# Substitutions in a minibinder against a Myroides DUF3168 protein

The surface this minibinder covers on its target, a DUF3168 domain-containing protein from Myroides, spans one side of a helix, the neighbouring strands and nearby loops. The helix and strands offer aromatic and aliphatic side chains, while the loops carry acidic ones.

Target sequence: MREVSEMLYKYFTSSEVFKKEMEEKLFPIYASEAKEFPFAVYNIGEVPYLTKDARSFPITLSLCYQPESYLSAIDFADKMKELVEEMDNAEWMSSQTVFDDESQYMYVNINFNVIQ

Starting binder sequence: SSEVRQRAIARLEPLIRRLEAVHDAGGASDAEFLRLFREVYERARPALREARFEGLGLEEHYREILDVARKHGVEVAAVAFMSLLAYFQRELAQ

In silico complex, binder last:
Amino acid sequence: MREVSEMLYKYFTSSEVFKKEMEEKLFPIYASEAKEFPFAVYNIGEVPYLTKDARSFPITLSLCYQPESYLSAIDFADKMKELVEEMDNAEWMSSQTVFDDESQYMYVNINFNVIQ
Amino acid sequence: SSEVRQRAIARLEPLIRRLEAVHDAGGASDAEFLRLFREVYERARPALREARFEGLGLEEHYREILDVARKHGVEVAAVAFMSLLAYFQRELAQ
Repeated sequence: MREVSEMLYKYFTSSEVFKKEMEEKLFPIYASEAKEFPFAVYNIGEVPYLTKDARSFPITLSLCYQPESYLSAIDFADKMKELVEEMDNAEWMSSQTVFDDESQYMYVNINFNVIQ
Repeated sequence: SSEVRQRAIARLEPLIRRLEAVHDAGGASDAEFLRLFREVYERARPALREARFEGLGLEEHYREILDVARKHGVEVAAVAFMSLLAYFQRELAQ
């Protein structure tokens, strides 16, 4: 799990496409509170028991935006799909665009599996 | 002024609630949702102009949300519109 976290951080923060939008602002889901928009958070879910030789790690990567930046969020989500599809040993699953009434911010949740 | 902005918010709130209710309920056809969205936007325009919000690029935002609907579907466009309305409400409250 720590190895997957380090691989994800290195992969995305080394990408020019990701750096242009997010810089190095990729955090585990409960990192420090003071973040500047836009930023990304990730969660590595429970590992399901698949096979003896391979483990699948479900990843949720959330793109976090101020509400006036809705177009940037949607456009960058398309680019993130491409980045995930270019990743070795990753399988795109889904995305969901969300407006959160409580925080008044916009999120794009990107779900994919990493196989190691 | 604050009074003009409060009147604009009061005119928009019922329209926003109609759109949110349709989105939350689900099951509306894409065409029906876009028709309601267009109605809400057109009714909002005079209130936003009265509050002197021309600098917010209202026409541009409207066209961007329609483009989102074409490219990404109505569900994504509804979320984008809810984000835009949250932004307008924040600006109108100042």

Binder helices 3 and 4 lie across target Tyr70, Leu71 and Ile74 on the helix, Thr97 to Phe99 on a strand, and Pro67 and Glu68 in a loop. All structures and binding effects here are predicted by computation, and none is measured. Each variant is compared with its parent, the best design so far.

## Val79→Leu

Binder Val79, in helix 4, rests against target Thr97, Val98 and Phe99. Is complex formation favoured or disfavoured by Val79→Leu?

Strongly disfavoured, in the prediction. The variant has no reliable placement on the target, so valine stays. Leucine's extra length may be too much for the space against the strand.

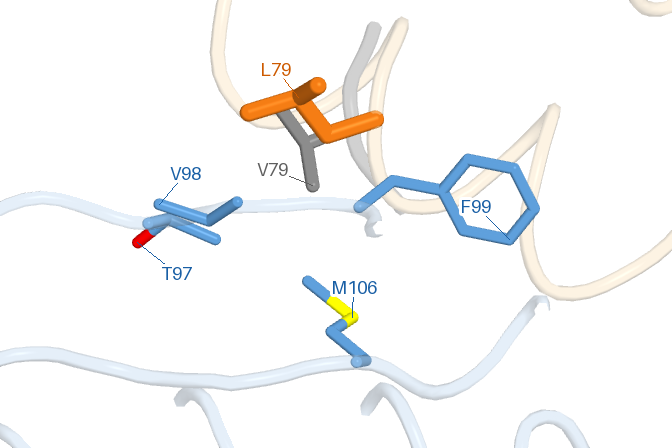
Val79→Leu, with the old side chain in gray, the new in orange, and target Thr97, Val98, Phe99 and Met106 in blue. Only one of the repeated predictions is pictured each time, with dashes for its possible hydrogen bonds; only those that persist from model to model count as bonds in the text.

## Glu64→Phe

Binder Glu64, in helix 3, hydrogen-bonds to target Tyr70 and touches Leu71. Does Glu64→Phe make this a better binder?

No, it is predicted to be far worse, and the parent stands. No convincing complex emerges. Phenylalanine cannot supply glutamate's hydrogen bond, and its ring may crowd the target helix.

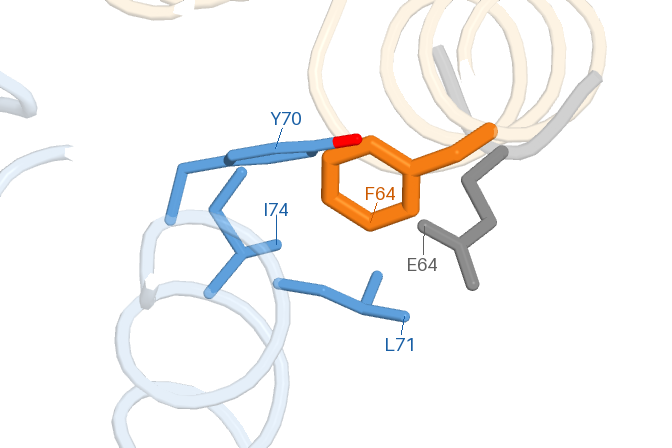
Glu64→Phe, overlaid on the parent's pose, with target Tyr70, Leu71 and Ile74.

## His61→Ile

Binder His61, in helix 3, lies against target Tyr70 and hydrogen-bonds to it through both backbone and side chain. Would you expect His61→Ile to improve, impair or maintain binding?

It is expected to impair binding severely, so histidine stays. The binder's position becomes uncertain, plausibly because isoleucine offers neither a flat ring nor a polar group to the tyrosine.

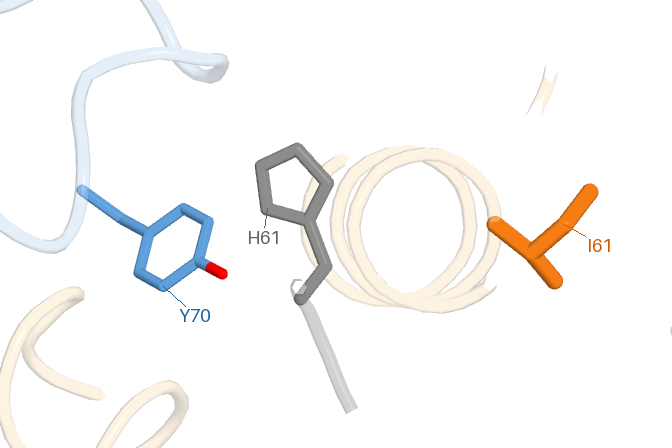
His61→Ile, overlaid on the parent's pose, with target Tyr70.

## Val76→Thr

Binder Val76, in helix 4, contacts target Ile74 and Thr97. Which direction does affinity move with Val76→Thr?

Predicted affinity moves sharply upward, and this variant becomes the parent. Binder Thr76 touches target Ile74, while the Thr97 contact is absent here but returns in a later parent. These contacts do not explain the gain. Threonine keeps valine's branched shape, and its hydroxyl may suit a partly exposed site.

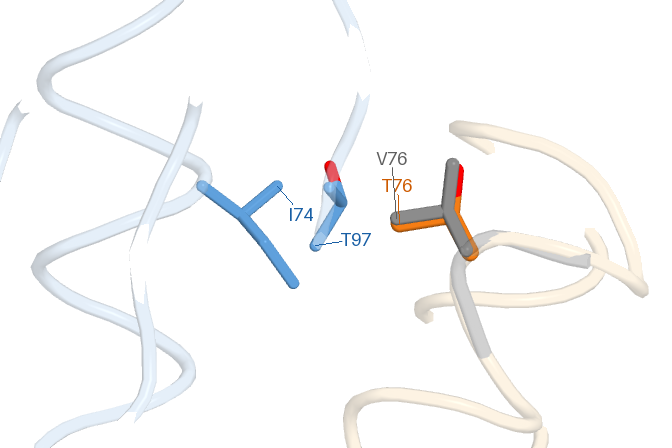
Val76→Thr beside target Ile74 and Thr97.

## His61→Tyr

In the new parent, binder His61 still touches and hydrogen-bonds to target Tyr70. Does His61→Tyr favour or disfavour complex formation?

It heavily disfavours the modelled complex and is dropped. No dependable binding arrangement is found. Since both isoleucine and tyrosine fail, the site probably needs histidine's particular size and hydrogen-bonding geometry, which a larger ring does not reproduce.

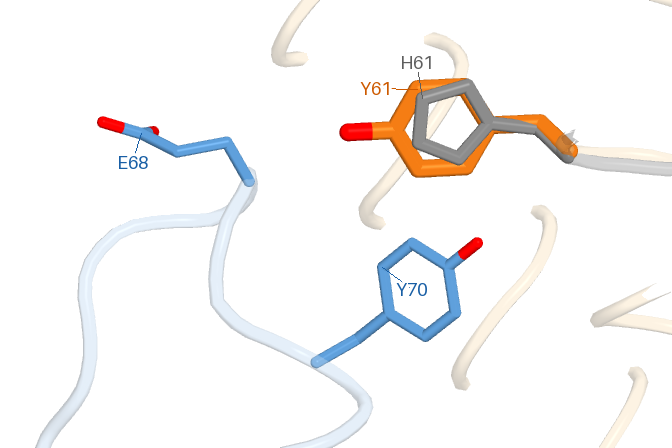
His61→Tyr, overlaid on the parent's pose, with target Glu68 and Tyr70.

## Glu20→Arg

Binder Glu20, in helix 1, sits near the like-charged target Asp101 in the starting design but has no consistent contact in the parent. Is the binder better with Glu20→Arg?

No, it is computed to be worse, and glutamate stays. Binder Arg20 does form a salt bridge with target Asp101, so the contacts leave the loss unexplained. Exposed salt bridges often gain little, because water already stabilises both charges.

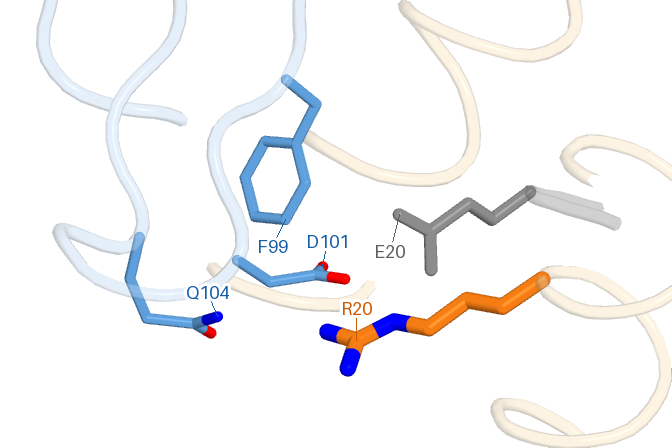
Glu20→Arg with target Phe99, Asp101 and Gln104.

## Val68→Tyr

Binder Val68, in helix 3, leans on target Ile74. Is Val68→Tyr likely to improve, impair or maintain binding?

The prediction is a large impairment, so valine is kept. The variant settles into no clear position on the target. A compact aliphatic group suits the target's isoleucine, and tyrosine probably overfills the gap between the helices.

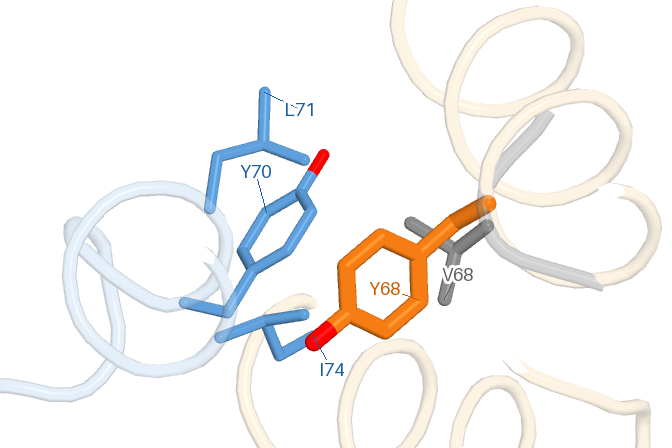
Val68→Tyr, overlaid on the parent's pose, with target Tyr70, Leu71 and Ile74.

## Ala86→Gln

Binder Ala86, in helix 4, touches target Phe99. Which way does affinity go with Ala86→Gln?

Steeply downward, as modelled, and the parent stands. The complex is too uncertain to assign contacts. Alanine's methyl group presumably lets the target's ring approach closely, whereas glutamine brings length and polarity to a nonpolar contact.

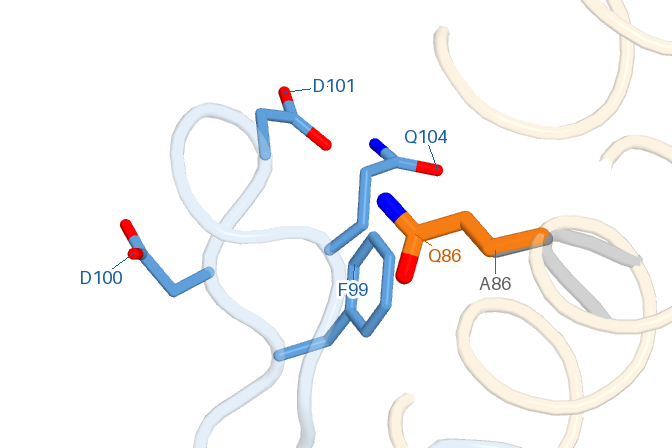
Ala86→Gln, overlaid on the parent's pose, with target Phe99, Asp101 and Gln104.

## Ala80→Phe

Binder Ala80, in helix 4, sits against target Tyr70. Is association with the target favoured or disfavoured by Ala80→Phe?

It is predicted to be greatly disfavoured, so alanine remains. No trustworthy bound structure results. Aromatic rings can stack when there is room, but here phenylalanine probably wedges the surfaces apart.

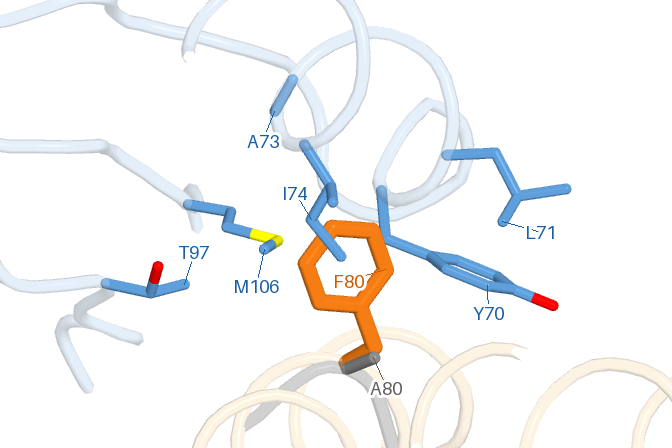
Ala80→Phe, overlaid on the parent's pose, with target residues including Tyr70, Ile74, Thr97 and Met106.

## Ile16→Lys

Binder Ile16, in helix 1, has no persistent contact with the target. Does Ile16→Lys make a better binder?

Yes, it is predicted to, and the variant becomes the parent, carrying Thr76 with it. Binder Lys16 hydrogen-bonds to target Gln104. Its long, flexible side chain likely helps by reaching a polar partner at the edge of the interface.

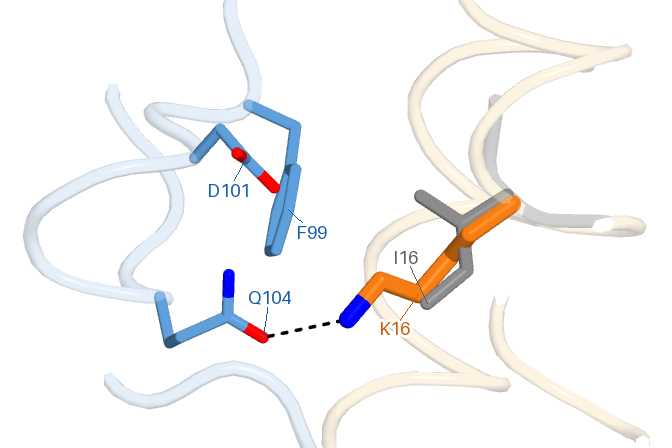
Ile16→Lys with target Phe99, Asp101 and Gln104.

## Phe33→Tyr

Binder Phe33, in helix 2, makes no regular contact with the target. By your estimate, does Phe33→Tyr improve, impair or maintain binding?

Computed binding is roughly maintained, and the parent is unchanged. Binder Tyr33 also lies away from the interface, where its added hydroxyl apparently matters little.

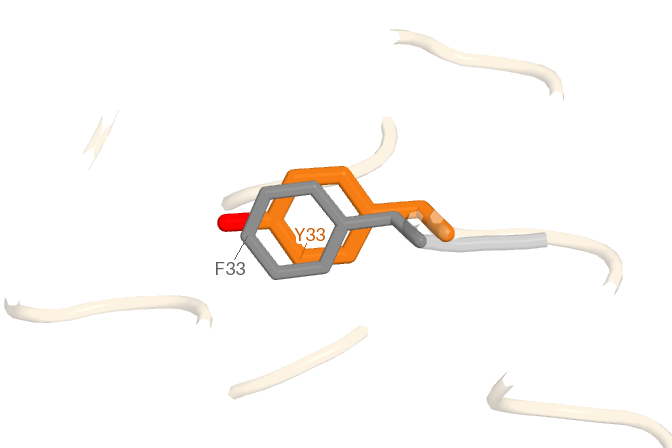
Phe33→Tyr, with no target residue near enough to draw.

## Arg90→Trp

Binder Arg90, in helix 4, touches target Pro67 and forms a salt bridge with Glu68. Where does affinity move with Arg90→Trp?

Predicted affinity stays about where it is, and arginine is retained. Binder Trp90 makes no lasting target contact, which suggests that the lost salt bridge and packing contribute little on balance.

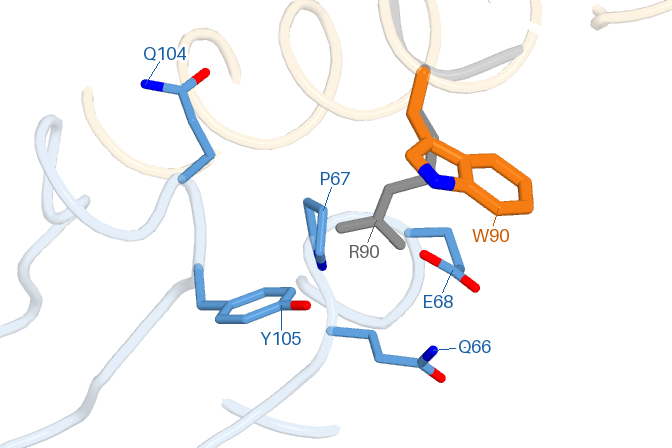
Arg90→Trp with target Gln66, Pro67, Glu68, Gln104 and Tyr105.

## Tyr87→Phe

Binder Tyr87, in helix 4, covers target Pro67 and Glu68. Is complex formation favoured or disfavoured by Tyr87→Phe?

Neither; modelled formation is essentially unaffected, and the parent stands. Binder Phe87 meets the same loop residues, so the ring seems to provide the contact without needing the hydroxyl.

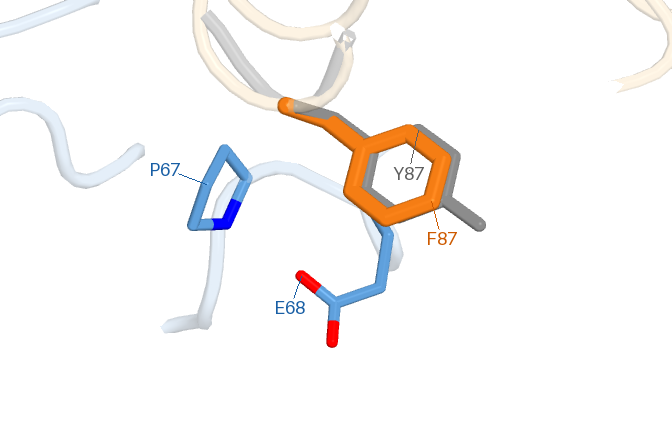
Tyr87→Phe beside target Pro67 and Glu68.

## Val79→Gly

Binder Val79 still rests on target Thr97, Val98 and Phe99. Does Val79→Gly give a better binder?

No, a far worse one in the prediction, so valine stays. Binder Gly79 only grazes target Thr97 and Phe99. Elsewhere, binder Lys16 and Glu64 lose their respective hydrogen bonds to target Gln104 and Tyr70, and binder Thr76 leaves target Thr97.

Glycine probably leaves a hollow and may loosen the helix. Together with the leucine result, this suggests that a valine-sized group here seats the wider interface.

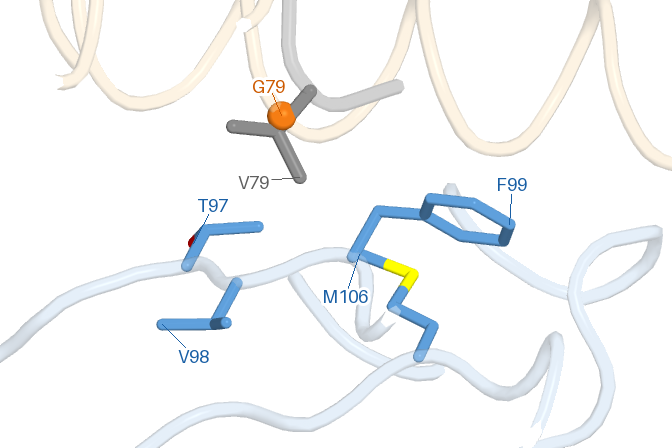
Val79→Gly with target Thr97, Val98, Phe99 and Met106.

## Arg17→Gln

Binder Arg17, in helix 1, has no stable partner on the target. Should Arg17→Gln improve, impair or maintain binding?

It is expected to leave binding about the same and is not carried forward. Binder Gln17 finds no partner either, so the positive charge here appears dispensable.

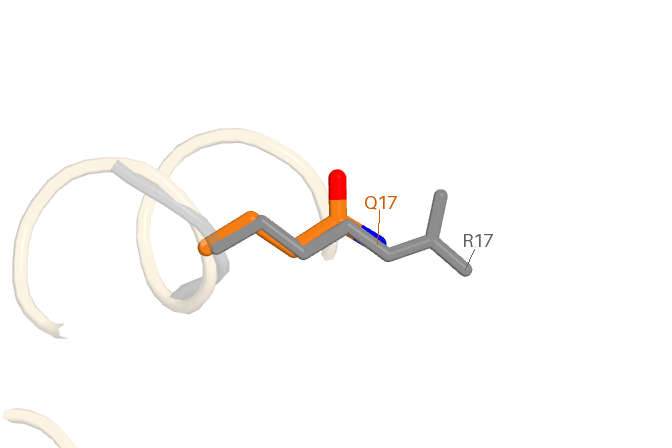
Arg17→Gln, with no target residue close enough to show.

## Ser83→Ala

Binder Ser83, in helix 4, nestles among target Pro67, Phe99 and Met106 and hydrogen-bonds to the backbone of that proline. In which direction does Ser83→Ala move affinity?

Computed affinity holds roughly level, and serine stays. Binder Ala83 keeps the packing without the hydrogen bond. That bond may only repay the cost of removing serine's hydroxyl from water.

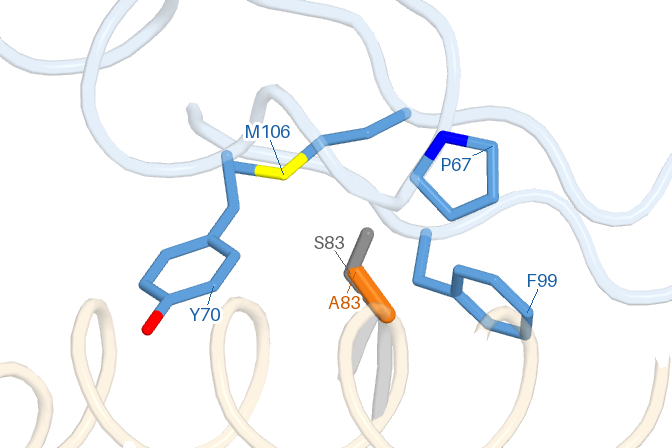
Ser83→Ala among target Pro67, Tyr70, Phe99 and Met106.

## The design with Val76→Thr and Ile16→Lys

The best design of the series carries Val76→Thr and Ile16→Lys. It is predicted to bind far better than the starting design, with a confidently modelled interface.

Final binder sequence: SSEVRQRAIARLEPLKRRLEAVHDAGGASDAEFLRLFREVYERARPALREARFEGLGLEEHYREILDVARKHGVETAAVAFMSLLAYFQRELAQ

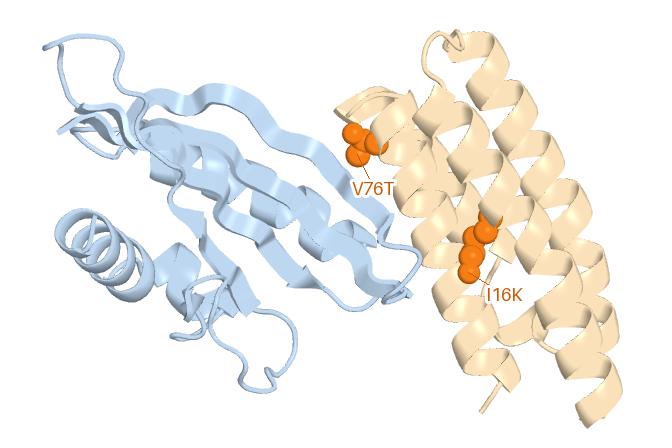
The final complex, with the target in pale blue, the binder in pale orange, and the side chains from Val76→Thr and Ile16→Lys as orange spheres.

The predictions favour a close fit around target Tyr70, Ile74 and Phe99. Binder His61 and Glu64 supply hydrogen bonds to the tyrosine, while binder Ile65, Ala80 and Leu84 surround it with nonpolar groups. Binder Val68, His72 and Thr76 meet the isoleucine, with threonine much preferred to valine at 76. Binder Val79, Met82, Ser83 and Ala86 cover the phenylalanine, and position 79 appears to need valine's intermediate size.

At the edge, the predictions favour binder Lys16, which reaches target Gln104. They accept serine or alanine at binder position 83, tyrosine or phenylalanine at 87, and loss of the salt bridge at 90. They argue against large side chains at 68, 80 and 86, against lengthening or removing the side chain at 79, and against giving up the polar groups at 61 and 64. They also disfavour arginine at 20, even though it pairs with an opposite charge on the target.